# Fitting a minibinder to a bacterial VOC domain

The binder covers a surface where a target helix lies beside several strands and loops, presenting hydrophobic side chains alongside polar and charged ones. The target is a bacterial VOC domain-containing protein, and the binder has 71 residues and contacts it through two helices.

Target sequence: MSQLKYGQIIQLGYIVADLDAGIDHWMNTMGIGPWTVFRNVTMEGIYQGQATTVKMDVAMGYQNDMQVELIQQTSDTPSPYRTADGKPLLGLHHIAWLTDNLDAVVTQAEADGCTTIFRAQNPGTRVAYLTLPDEAETRVEFIESPATAELIKSGIAASRDWDGTNPIHEIDFAA

Starting binder: SDDIEEIFEEIEKEIEKIFFEIAKTITREYKEEEGLSDLESLILFLKLFKIFYKIMREVQKILKELQEALQ

This is the structural model for those sequences.
């Protein structure tokens, strides 16, 4: 098998209605922990050609090298996380890769038939969501963020040796 | 102009890289010296990450003010 085109898939992204309930579900039912929780995340972006500010709470947990990301959108603004009439797209929503060059990977993916539906950023992070050709419900995400790369490395390490204590660590960007 | 905006974006990216290398180095050195577990190291990194995120927001405000002054 030749070199992986975009590298390894590092994230399974889920939309949840209630982040705390989602964490409890993944932790107690599936045994994934510990969890890092980011409250009041803001992304400024362009969704389907329109500027939008999307606010969300996010949780990250790991099994081996795979991140499980849970997203609860808290703003009622347009985004790829909701239908046009504002209902959350609950469940498995996207898979993701890290990249050192977001523009280059987006250009490559578009050349191969993917459609960009959302580009967004906040300090230290730029992301793009695309749909596969002929599969508008299949979403892929590329993440350009040195901070996310270090968070993933640290989270994987913390998950390997986790003893079940101190299951949740929270950062509130509004505080 | 677009050239000035691009320069400021590049400055921002370089500052981000420096901050996260510092956070990585501090976390690694504290882990070795204090015997931190992997979970304790993650918590330390998250604390540093929040501080640098706050600093980056202020840097962005300052760079925007400088861009406006150069109009």
């Amino acid at each position: 098998m030749s070199q992986l085109k975009y590298g390894q898939i590092i994230q399974l992204g889920y939309i949840v209605a209630d982040l705390d309930a989602g964490i409890d579900h993944w932790m107690n039912t599936m045994g994934i922990g510990p969890w890092t929780v980011f409250r009041n995340v803001t992304m400024e972006g362009i969704y389907q050609g329109q500027a939008t500010t999307v606010k969300m709470d996010v949780a990250m947990g790991y099994q081996n090298d795979m991140q499980v990301e849970l997203i609860q959108q808290t703003s009622d603004t347009p985004s790829p996380y909701r239908t046009a009439d504002g209902k959350p797209l609950l469940g498995l929503h996207h898979i993701a890769w890290l990249t050192d060059n977001l523009d280059a990977v987006v250009t490559q993916a578009e050349a191969d038939g993917c459609t960009t539906i959302f580009r967004a950023q906040n300090p230290g992070t730029r992301v793009a969501y695309l749909t596969l050709p002929d599969e508008a419900e299949t979403r892929v995400e590329f993440i350009e963020s040195p901070a996310t790369a270090e968070l993933i490395k640290s989270g994987i390490a913390a998950s390997r040796d986790w003893d079940g204590t101190n299951p949740i660590h929270e950062i509130d960007f509004a505080a | 102009s677009d050239d000035i905006e691009e320069i400021f974006e590049e400055i921002e990216k370089e500052i981000e890289k420096i901050f996260f290398e510092i956070a990585k180095t501090i976390t690694r050195e504290y882990k070795e010296e204090e015997g931190l577990s992997d979970l304790e190291s993650l918590i330390l990194f998250l604390k540093l990450f929040k501080i640098f995120y706050k600093i980056m927001r202020e840097v962005q405000k300052i760079l925007k003010e400088l861009q406006e002054a150069l109009q």

All structures and outcomes here are computed, and none has been measured in an experiment.

## The two helices

Design 1. Relative to the starting binder, would L42S/F49L, both in helix 2, be expected to raise or lower binding?

Prediction: Lower it sharply, most likely. Binder L42 originally rests against target S154 and A158, and binder F49 against target F38, A147 and F173. Shrinking both plausibly removes hydrophobic packing, but the variant cannot be placed reliably, and neither edit can be blamed alone.

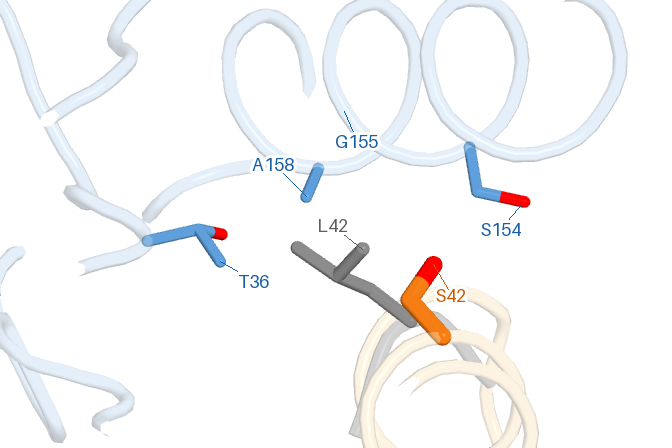
L42S near target T36, S154 and A158, with the old side chain gray, the new one orange and target residues blue. Dashes in these pictures mark polar contacts in a single prediction; the text goes by what most predictions agree on, which may be fewer bonds.

Design 2. How would you characterise the impact of L46Y, in helix 2, on the bound state?

Prediction: It is destabilised. Binder L46 nestles among target T36, F38, L151 and I171. Tyrosine may be too bulky or polar for this site, though its position is too uncertain to tell.

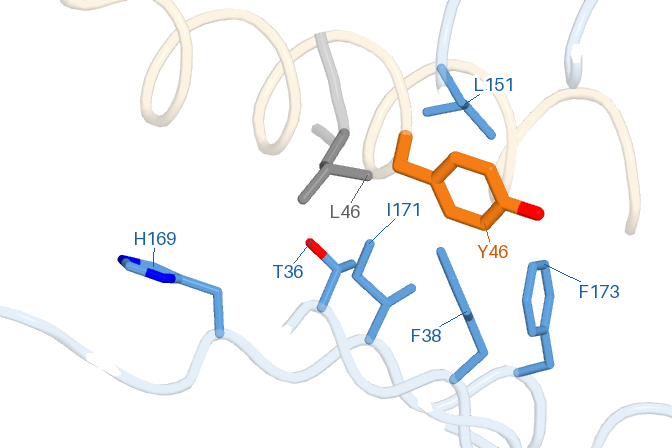
L46Y among target T36, F38, L151 and I171.

Design 3. Would K13Y/D38F, one edit in each helix, improve our hit?

Prediction: No, a setback. Binder K13 forms a salt bridge with target E144 while lying against the like-charged R126. Binder D38 touches target A157, near D161. Losing the bridge could outweigh relief from repulsion, but the edits are not separated and no dependable pose emerges.

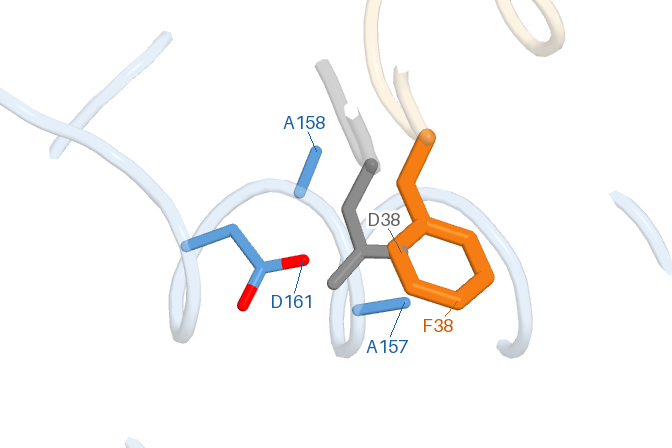
D38F near target A157, A158 and D161.

## Around target H169 and S154

Design 4. Would I43D, in helix 2, be expected to raise or lower binding?

Prediction: Raise it, most likely. Isoleucine only packs against target H169, whereas aspartate also hydrogen-bonds to it, suggesting that this histidine prefers a polar partner. Binder L46 and Y53 gain contacts with target H169 and N122 respectively, and binder D38 no longer sits close to target D161. I43D is carried forward into the best design so far.

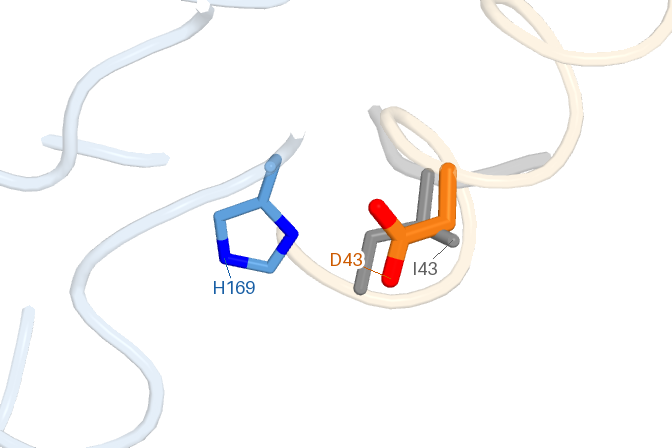
I43D beside target H169.

Design 5. What does L39K/Q60E, both in helix 2, do to the bound state?

Prediction: It destabilises it. Binder position 39 trades target P34 and H169 for N166, while position 60 nearly loses its hold on target P123. Either loss of packing could contribute.

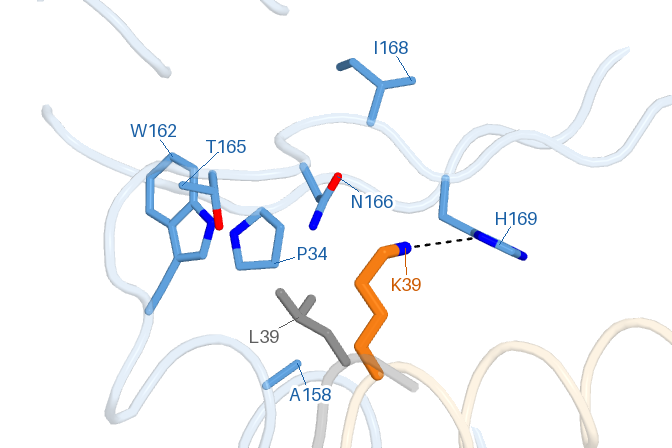
L39K near target P34, N166 and H169.

Design 6. Would swapping the best design so far for the L39D variant improve our hit?

Prediction: No, it is a lateral change. Aspartate gives up target P34 but keeps H169, which binder L42 now touches too. Leucine appears dispensable here, although the edit is not kept.

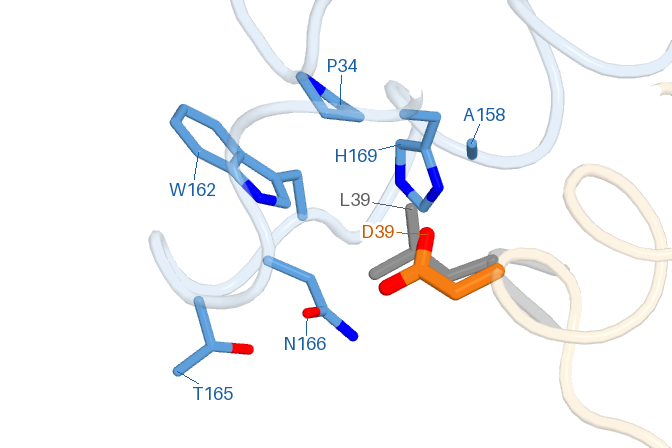
L39D near target P34 and H169.

Design 7. Would F20A/L42H, in helices 1 and 2 respectively, be expected to raise or lower binding?

Prediction: Raise it greatly, most likely. Binder F20 lies across target P146, A147 and E150, while alanine reaches only P146. Binder L42 touches target S154, and histidine adds packing against A158 and hydrogen bonds to T36 and S154. Binder E16 gains contact with target P146 but loses its hydrogen bond to the G124 backbone.

Histidine plausibly suits the two target hydroxyls, and alanine may let helix 1 settle differently, but their shares of the gain are unknown. Both join I43D in the best design so far.

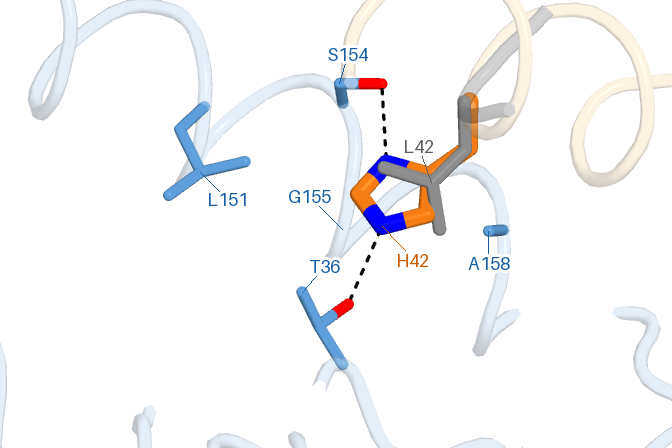
L42H near target T36, S154 and A158.

## The hydrophobic patch and its surroundings

Design 8. How does E16K, in helix 1, affect the bound state?

Prediction: It is essentially unaltered. Lysine keeps contact with target P146 but loses G124 and the salt bridge to R126. Binder K13 also leaves R126 and hydrogen-bonds to the backbone of target D100, which may compensate. E16 stays.

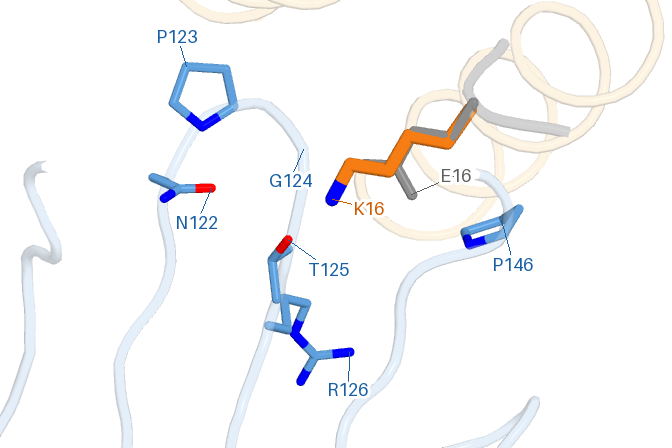
E16K near target G124, R126 and P146.

Design 9. Would F49M, in helix 2, improve our hit?

Prediction: No, a sideways move. Binder F49 packs against target F38, A147, L151 and F173, and methionine retains only L151. The contacts do not explain why this costs so little, though a flexible hydrophobic chain may fill the space adequately. F49 stays.

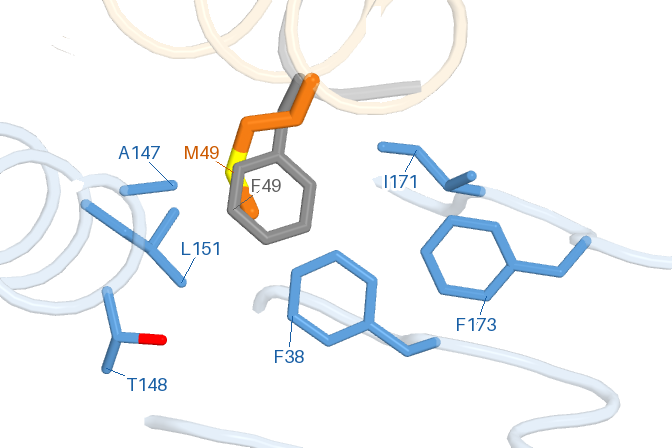
F49M among target F38, A147, L151 and F173.

Design 10. Would F49W be expected to raise or lower binding?

Prediction: Lower it, most likely. Tryptophan keeps target A147 and F173 but loses F38 and L151. Since methionine also sheds contacts without penalty, the larger, rigid ring may simply fit poorly.

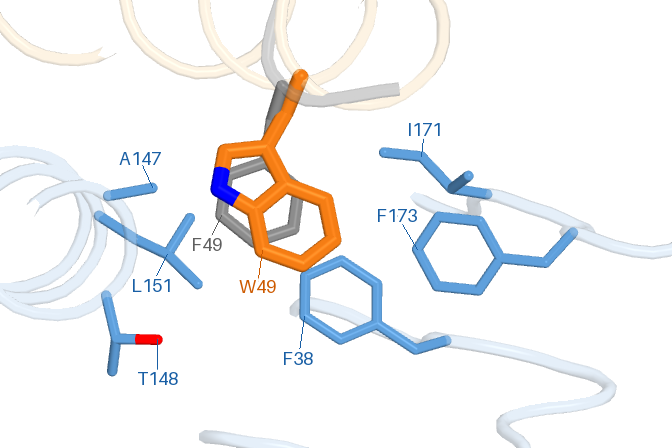
F49W among target F38, A147, L151 and F173.

Design 11. How would you characterise the impact of D2K, at the start of helix 1?

Prediction: The bound state is about as stable as before. Neither side chain makes lasting contact with the target, so the charge reversal probably goes unfelt. It is not kept.

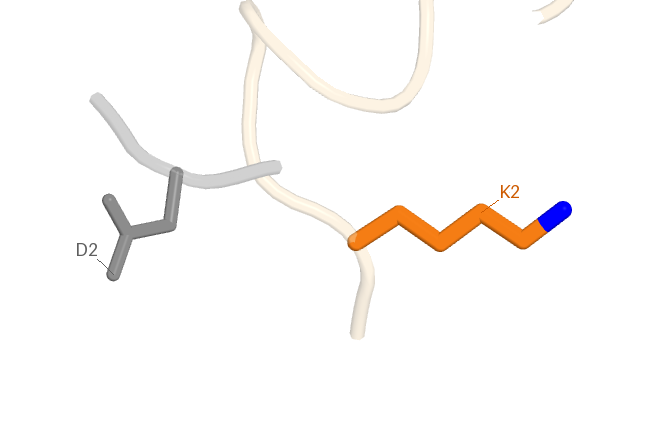
D2K, with the old binder laid onto the new pose and no target residue close enough to draw.

Design 12. Would H42F/F49T, both in helix 2, improve our hit?

Prediction: No, a major setback. Phenylalanine at binder position 42 packs against target L151, S154, G155 and A158 but cannot make histidine's hydrogen bonds. The small, polar threonine loses steady contact with the hydrophobic patch, and binder D43 loses its hydrogen bond to target H169. A new salt bridge from binder K24 to target E150 does not rescue the design. Either edit, or both, could be responsible.

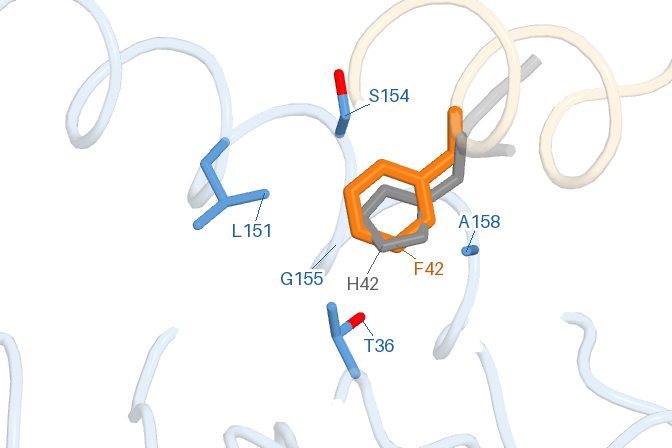
H42F near target L151, S154, G155 and A158.

Design 13. Would E14K/F49M, one edit in each helix, be expected to raise or lower binding?

Prediction: Neither; binding would likely stay about the same. Binder position 14 has no stable target partner with either charge. Methionine here touches target F38 and L151, again appearing an adequate substitute for phenylalanine. Neither edit is kept.

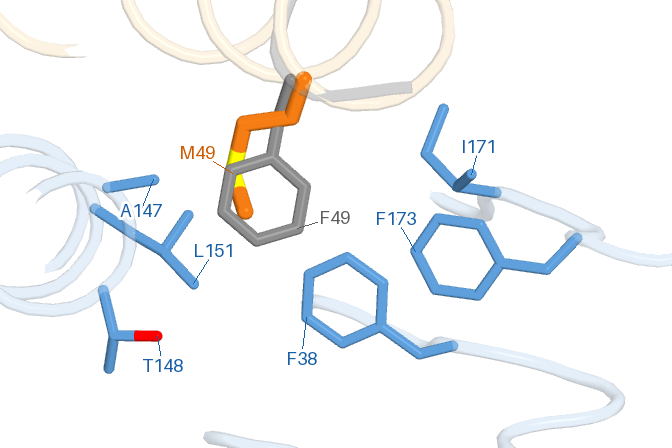
F49M near target F38, L151 and F173.

## The rim of the interface

Design 14. What does E21K, in helix 1, do to the bound state?

Prediction: It leaves it much the same. Neither residue steadily touches the target, and binder K24 coming near the like-charged target K153 has no evident cost. E21 stays.

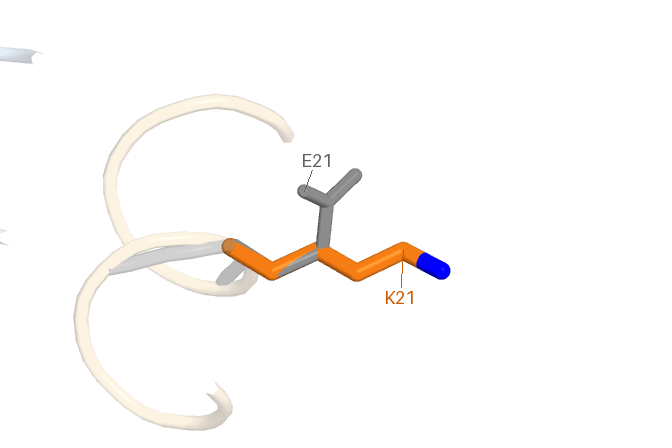
E21K, with no target residue close enough to draw.

Design 15. Would R57K, in helix 2, improve our hit?

Prediction: No, it is an even trade. Both long, positive side chains lean on target P123, and they seem interchangeable even though binder L46 loses target F38 and binder Y53 loses target N122. R57 stays.

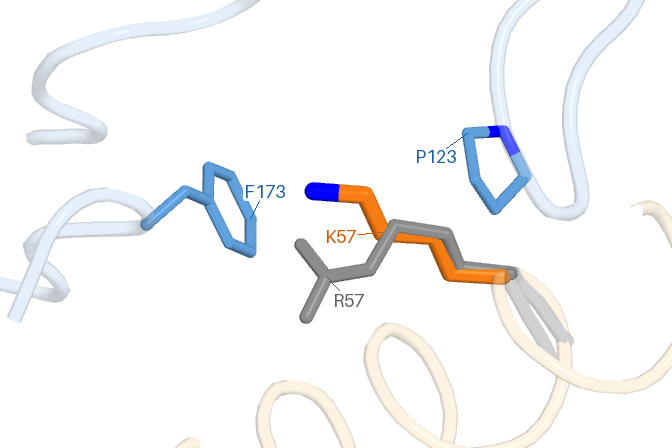
R57K near target P123 and F173.

Design 16. Would K24D, in helix 1, be expected to raise or lower binding?

Prediction: Neither, most likely. Like lysine, aspartate touches target E150, now placing two negative charges together. Water may screen the repulsion. The edit is not kept.

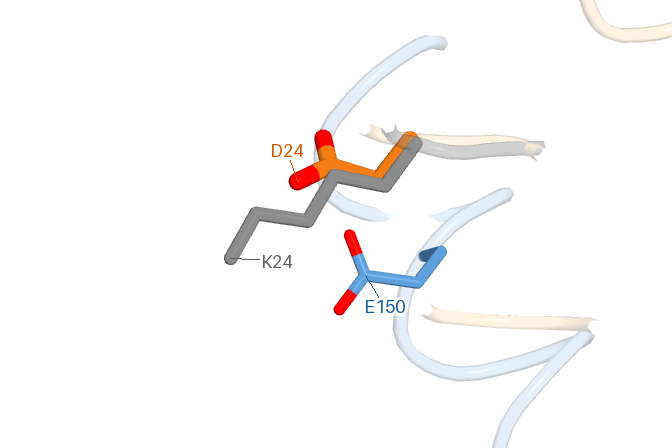
K24D beside target E150.

Design 17. How does K24Y affect the bound state?

Prediction: It is practically unchanged. Tyrosine also rests on target E150. With positive, negative and aromatic residues faring alike, this contact appears to depend little on side-chain chemistry. K24 stays.

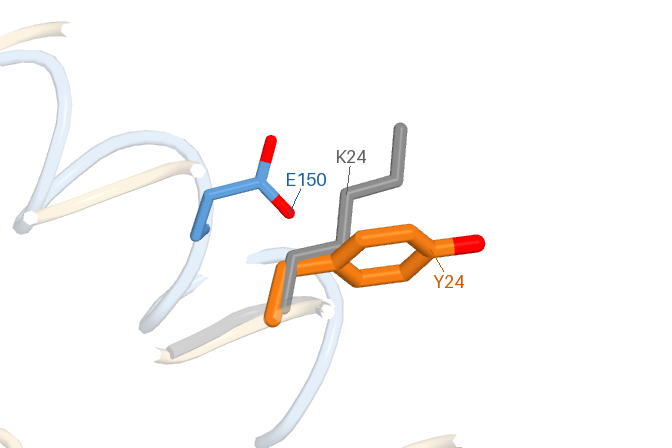
K24Y beside target E150.

Design 18. Would D38N/L39D, both in helix 2, improve our hit?

Prediction: No, a lateral change. Asparagine keeps the contact with target A157 and adds hydrogen bonds to its backbone and to D161. Aspartate gives up target P34 and hydrogen-bonds to N166 and H169. These bonds may merely replace ones made with water, and neither edit is kept.

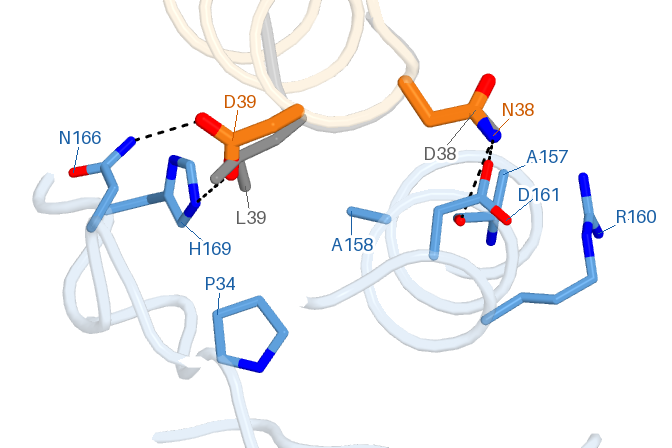
D38N/L39D near target P34, A157, D161, N166 and H169.

## What this surface wants

The best overall is design 7, carrying F20A/L42H/I43D. It is predicted to bind far better than the starting binder, with a confidently modelled interface.

Final binder: SDDIEEIFEEIEKEIEKIFAEIAKTITREYKEEEGLSDLESHDLFLKLFKIFYKIMREVQKILKELQEALQ

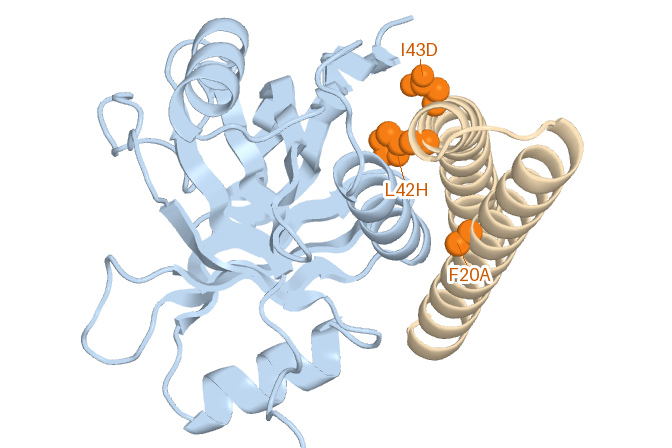
The whole final complex, with the target pale blue, the binder pale orange and side chains that differ from the start as orange spheres.

The predictions favor a hydrophobic centre on binder helix 2, with leucine at position 46 and phenylalanine or methionine at 49 facing the patch around target F38. Beside it, they favor polar partners: aspartate at 43 for target H169, and histidine at 42 for target T36 and S154, the latter supported only together with alanine at 20.

Binder K13, F45, K50 and Y53 also line the modelled interface, though none is tested alone. Binder positions 2, 14, 16, 21, 24 and 57 tolerate the substitutions tried, and extra hydrogen bonds from 38 and 39 bring no predicted gain.

The predictions argue against tyrosine at 46, tryptophan at 49, and the pairs K13Y/D38F and L39K/Q60E. Above all, they disfavor shrinking position 49 while putting serine or phenylalanine at 42.